The target is a bacterial tetratricopeptide repeat protein.

Target sequence: MIKTDPENALFHYMLGLEYLKAEHSGKAVEPLRESIRIKPDYSAAYRELGKALEKEEQTSEAIEIYEKGIDVAEEQGDLQTAKEMRVFVKRLHKK

Starting binder: SKELIEKLANEVVELVLLKVKELGDLDEEEIFRLIYEATRAVVLKNFGSVDTEEAKIILRKIYSVAFDKSIEILEELEDAKAALQ

Predicted structure:
């Protein structure tokens, strides 16, 4: 794994967050996917990617990302992030 | 102790429900933040600090229980409101 700025999962995660904060959810999707590609056990990135996909009305993919994120978060011991994504998945299944 | 954690988590839930009633409809992120901040308030009140390692451990335990309780109640309230429409 290259440890340069282009290979920094945190950098791409933070860029995705900036786009979400600015209400540019469509632009957040690619950085968040890249963060996950670089660091597949980055629980928070799944949560934020799911949010971005929801806002882009890509509900089926958002559910898939959240469900994968729940598994990742539980494996990482990040139980609270898993709980949040479960709330999101439950809501999306009611739609 | 589990008994203390449950008692304090119930206090957190009471604060959360009161605040939700005052503020109106909150999105999920706002609710998660509210539960966390209410937990910090309860820990500060009962232990005098939220910054010691002991307080941080207790805060995490209370928050975990209060999160589940708060979400369950808020979802039940939401379901009940939907049934009346």
């Amino acid at each position: 794994m290259i440890k340069t700025d282009p290979e920094n999962a945190l950098f791409h995660y933070m860029l995705g967050l900036e786009y979400l904060k600015a209400e540019h959810s469509g632009k957040a999707v690619e950085p968040l996917r890249e963060s996950i590609r670089i660091k597949p056990d980055y629980s928070a990135a799944y949560r934020e990617l799911g949010k971005a996909l929801e806002k882009e009305e890509q509900t089926s993919e958002a559910i898939e990302i959240y469900e994968k994120g729940i598994d990742v978060a539980e494996e990482q011991g990040d139980l609270q992030t898993a709980k949040e994504m479960r709330v999101f998945v439950k809501r999306l299944h009611k739609k | 102790s589990k008994e203390l954690i449950e008692k304090l988590a119930n206090e957190v839930v009471e604060l959360v429900l009161l605040k939700v009633k005052e503020l109106g409809d909150l999105d999920e992120e706002e609710i998660f933040r509210l539960i966390y901040e209410a937990t910090r308030a309860v820990v500060l009140k009962n232990f005098g600090s939220v910054d010691t390692e002991e307080a941080k451990i207790i805060l995490r335990k209370i928050y975990s229980v209060a999160f589940d309780k708060s979400i369950e109640i808020l979802e039940e309230l939401e379901d009940a409101k939907a049934a009346l429409q």

All structures and binding changes here are computed rather than measured, with each variant judged by how a prediction model scores its interface.

What does F32->V/F67->V do to the starting binder? It is predicted to bind far more weakly. In the starting design, F32 on binder helix 2 lies against target E84, V87 and F88, while F67 on helix 3 covers target Q80, K83, E84 and V87. Valine is hydrophobic too, but probably too short to fill the space these rings occupy. The variant has no reliable pose, and the starting design remains the current lead.

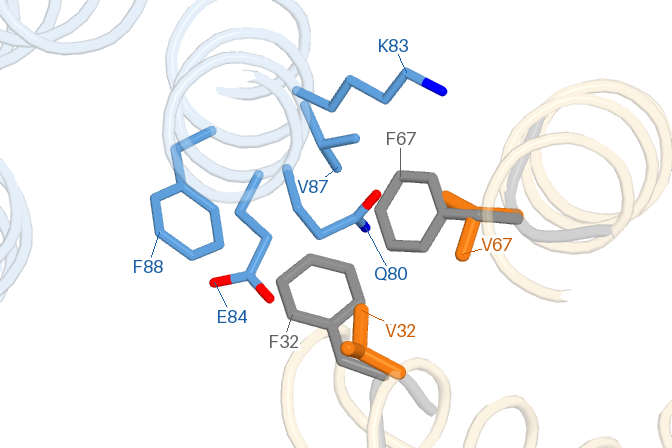
F32->V/F67->V laid onto the starting pose by target Q80, K83, E84, V87 and F88, with old side chains gray, new ones orange and target residues blue. Only one of the repeated predictions is pictured each time, with dashes for its possible hydrogen bonds; the text follows the consensus of the predictions, so the two can differ.

How does E72->V fare? The modelled interface is essentially unchanged. This helix 3 position makes no lasting contact with the target as either glutamate or valine, so there seems little to gain or lose. The substitution is not kept.

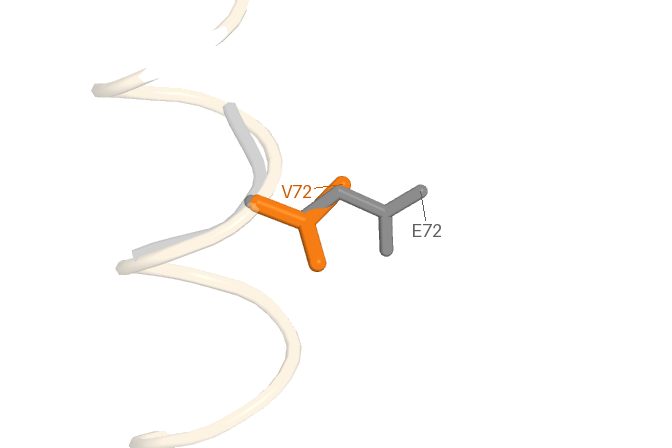
E72->V, with no target residue near enough to draw.

What follows from F32->Y/F67->N/I71->R/E75->V? The modelled interface deteriorates sharply, and the variant is set aside. The first three substitutions put polar or charged groups where hydrophobic side chains met target V87, and the last removes a salt bridge to target K90. Burying polar groups may be costly, but without a dependable pose or separate tests, no single substitution can be blamed.

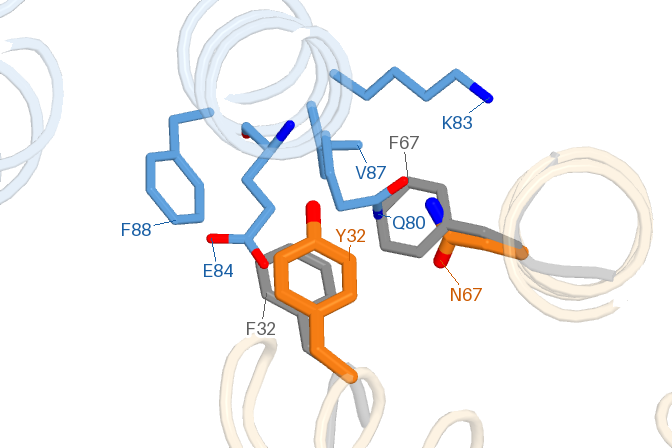
F32->Y and F67->N laid onto the starting pose near target Q80, K83, E84, V87 and F88.

What about E29->D/A55->Q/Y63->R/E75->M? This variant is predicted to bind more tightly and becomes the current lead. On helix 2, E29 only grazed target K51, whereas the shorter D29 forms a salt bridge with it. On helix 3, M75 gives up the salt bridge to target K90 but still rests against it, as suits a flexible nonpolar side chain beside a lysine's hydrocarbon stem. R63 meets target Q80 as the tyrosine did, and Q55 makes no regular contact.

The binder's unchanged Y36 also now leans on target Q80 and hydrogen bonds to Q80 and E84. Any of these differences could contribute, and all four substitutions carry forward.

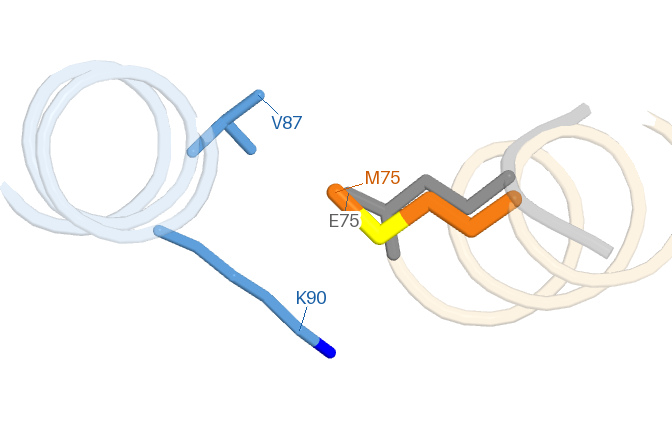
E75->M beside target V87 and K90.

Does I71->M make a difference? Yes, it is predicted to bind worse, so the current lead keeps isoleucine. Both side chains reach from helix 3 to target V87, and the more rigid isoleucine may fit a little better in this setting. Binder D29 also comes close to the like-charged target E84, but the contacts give no clear explanation for the loss.

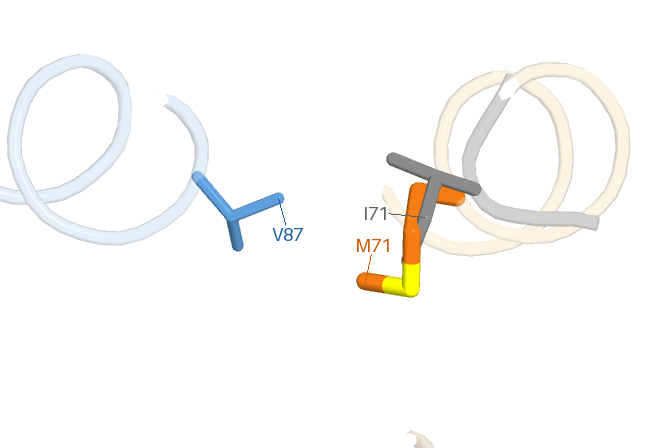
I71->M next to target V87.

What is the effect of D27->T? By the score, it is level with the current lead and is not adopted. Neither residue at this binder loop position engages the target steadily. D29 again approaches target E84, this time with no apparent penalty, which makes that repulsion a doubtful explanation for the previous result.

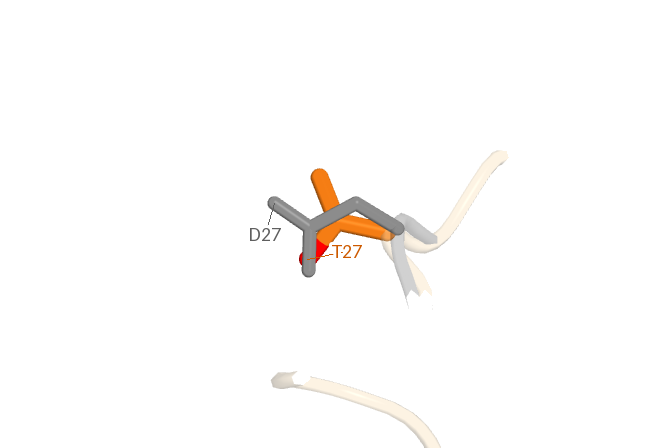
D27->T, with no target residue within drawing range.

How does E28->D/F67->L/D68->N/D79->P compare? It is far inferior by the score, has no trustworthy pose and is dropped. In the current lead, E28 lies against target V87 and F88 and pairs with R91, while D68 and D79 form salt bridges with target K83 and K94. The variant shortens the first acid, removes the other two and takes away the ring at 67. Proline may also disturb helix 3. These possible causes cannot be separated here.

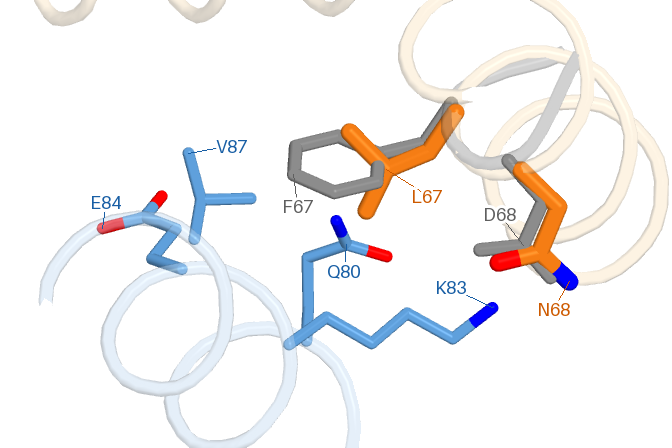
F67->L and D68->N laid onto the current lead's pose by target Q80, K83, E84 and V87.

What happens with S64->H? Predicted binding becomes much weaker, and serine stays. S64 on helix 3 hydrogen bonds to target K83. Histidine can make hydrogen bonds as well, but its ring needs much more room and probably crowds a close approach between the proteins. The model cannot place this variant with confidence, so the crowding is an inference.

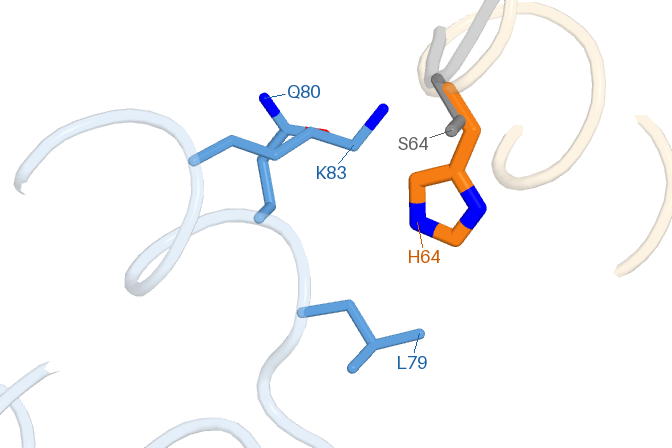
S64->H laid onto the current lead's pose near target L79, Q80 and K83.

And S64->R? Here too the modelled interface deteriorates badly, with no convincing pose, and the substitution is discarded. Arginine replaces the serine's hydroxyl with a long side chain and puts a positive charge beside target K83. Since both replacements are much larger than serine, the simplest shared explanation is that position 64 needs to be small and able to keep its hydrogen bond.

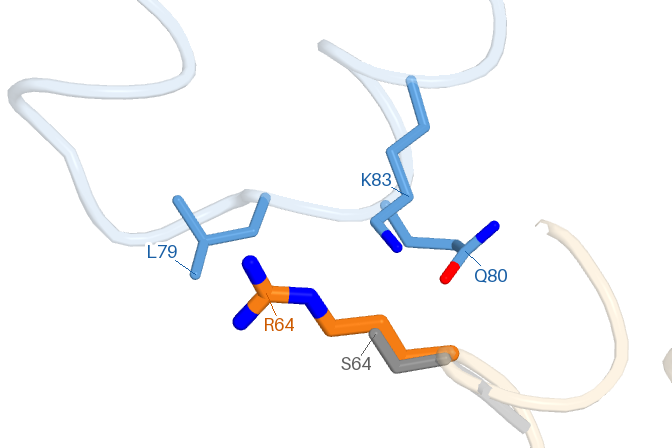
S64->R laid onto the current lead's pose near target L79, Q80 and K83.

Where does K81->E leave the design? It is predicted to bind better and takes over as the current lead. Neither residue at this helix 3 position holds a contact with the target, so direct interactions do not explain the gain. The target site is rich in lysine and arginine, and a more negative binder may suit it through longer-range attraction.

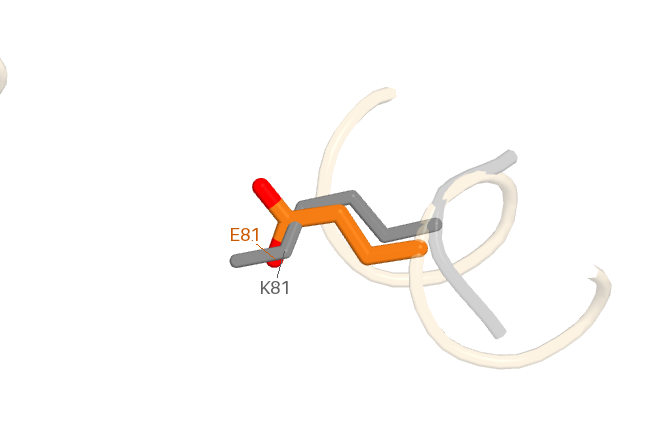
K81->E, with no target residue close enough to show.

What comes of E28->D/R63->H? The modelled interface improves, and both substitutions pass into the current lead. D28 on helix 2 no longer reaches target V87, but keeps the contact with F88 and the salt bridge to R91. H63 rests on target Q80 as the arginine did. Elsewhere, binder E78 gains a salt bridge to R91, while Y36 loses its contacts with Q80 and E84.

The shorter acid may let R91 sit between D28 and E78, and histidine removes a positive charge near a basic surface, though neither substitution is tested alone. Y36's contacts appear dispensable, and D28 seems unlikely to have been the main problem in the earlier variant that contained it.

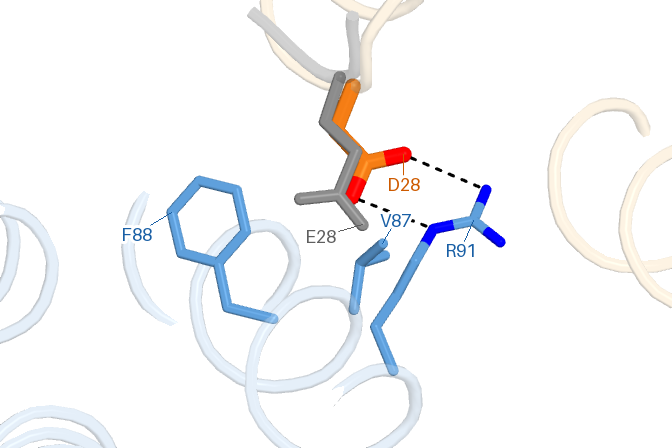
E28->D beside target V87, F88 and R91.

How does R33->A/I71->M turn out? Predicted binding is about the same, and the current lead stands. Position 33 on helix 2 has no persistent target contact before or after, and M71 touches target V87 just as isoleucine does. Methionine alone was unfavorable in an earlier lead, so either its cost depends on the surroundings or removing R33 offsets it.

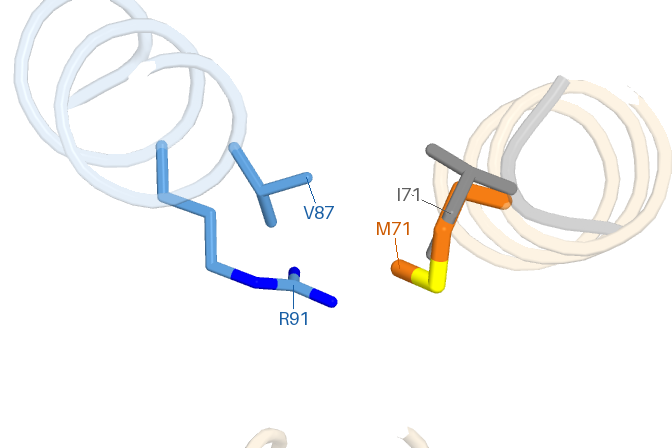
R33->A/I71->M, showing position 71 with target V87 and R91.

What does D29->E/F32->V/I71->V/E78->H bring? The variant is predicted to bind much worse and is not retained. In the current lead, D29 pairs with target R47 and K51, and E78 with R91. Lengthening one acid and removing the other puts those salt bridges at risk, while the two valines shrink the hydrophobic cover over target V87. No reliable pose emerges to show which loss matters most.

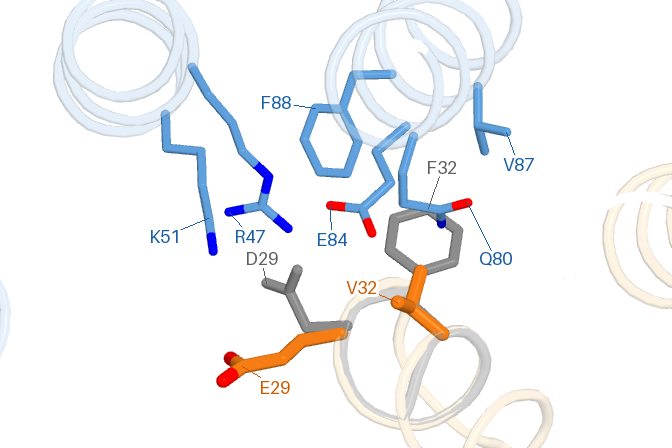
F32->V and D29->E laid onto the current lead's pose among target R47, K51, Q80, E84, V87 and F88.

What is the result of D28->E/F32->L/D68->N/E78->I? By the score it is greatly inferior, with no credible pose, and the current lead is kept. Glutamate at 28 was compatible with earlier leads, so suspicion falls more on the other substitutions. Leucine lacks the flat ring that F32 sets against target E84, V87 and F88, and N68 and I78 cannot form salt bridges with target K83 and R91.

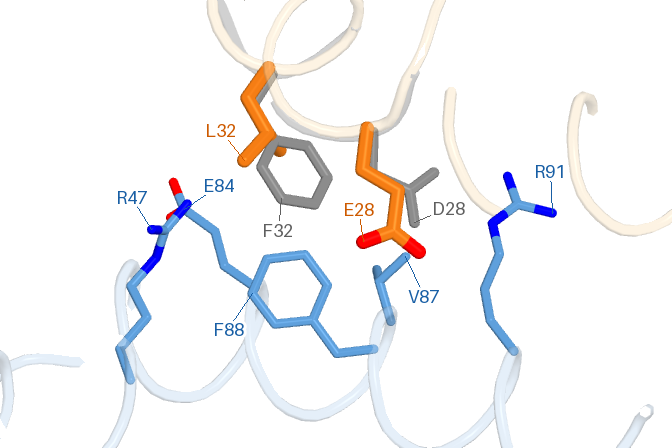
F32->L and D28->E laid onto the current lead's pose near target R47, E84, V87, F88 and R91.

Does V20->A matter? It makes no appreciable difference to predicted binding and is not carried forward. Position 20 is on binder helix 1, and neither valine nor alanine stays in touch with the target. Trimming it appears to leave the binding face undisturbed.

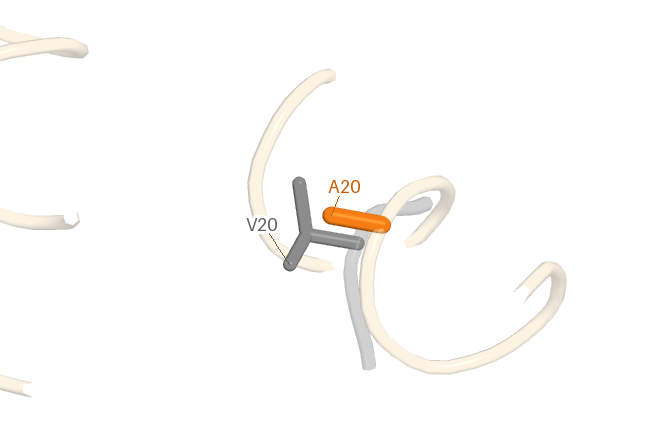
V20->A, with no target residue near enough to appear.

What does F32->P/F67->H/D68->L/E78->D do? Predicted binding is far weaker, the pose is uncertain, and the variant is dropped. Proline removes the ring over target V87 and F88 and may distort helix 2. Histidine offers target Q80, K83 and E84 a smaller, more polar ring than F67. Leucine cannot pair with the charge of K83, and D78 may fall short of R91. Several of these effects could act together.

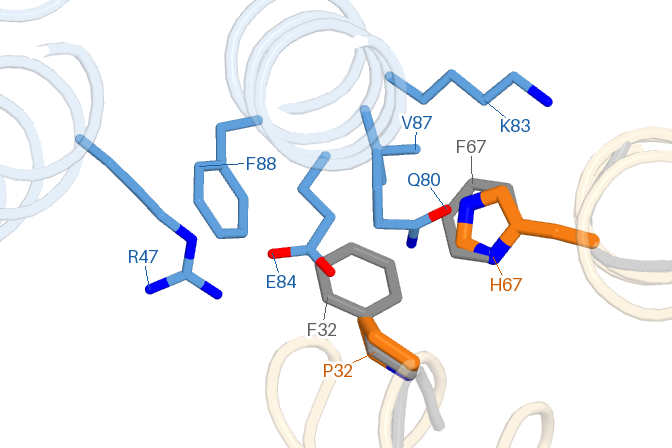
F32->P and F67->H laid onto the current lead's pose by target R47, Q80, K83, E84, V87 and F88.

The best design overall carries E28->D/E29->D/A55->Q/Y63->H/E75->M/K81->E relative to the start. It is predicted to bind far more tightly than the starting binder, with a confidently modelled interface.

Final binder: SKELIEKLANEVVELVLLKVKELGDLDDDEIFRLIYEATRAVVLKNFGSVDTEEQKIILRKIHSVAFDKSIEILMELEDAEAALQ

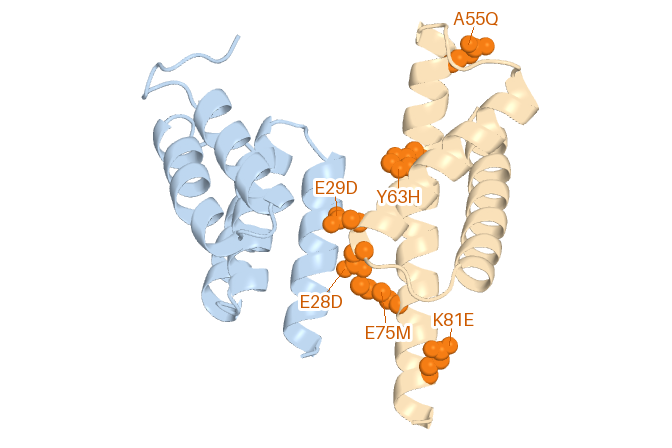
The whole final complex, with the target pale blue, the binder pale orange and side chains that differ from the start as orange spheres.

Against this target, the predictions favor a hydrophobic center bordered by acids, presented on binder helices 2 and 3. F32 covers target E84, V87 and F88, and F67 lies along Q80, K83 and E84. Every variant that replaces either ring is predicted to bind far worse, although neither is ever changed alone. Beside them, the favored design has isoleucine at 71 on V87, methionine at 75 against V87, K90 and R91, and histidine at 63 on Q80.

Around that center, the predictions favor negative side chains facing the target's positive ones: D29 with R47 and K51, D68 with K83, D28 and E78 with R91, and D79 with K94. Not every basic residue needs a salt bridge, since nonpolar contact appears sufficient at K90. Glutamate is also preferred to lysine at 81, despite making no steady contact.

The clearest thing to avoid is a bulky residue at 64, where the model favors a small serine hydrogen bonded to target K83. The predictions also argue against combinations that shrink the hydrophobic center, make it polar or strip away the surrounding acids.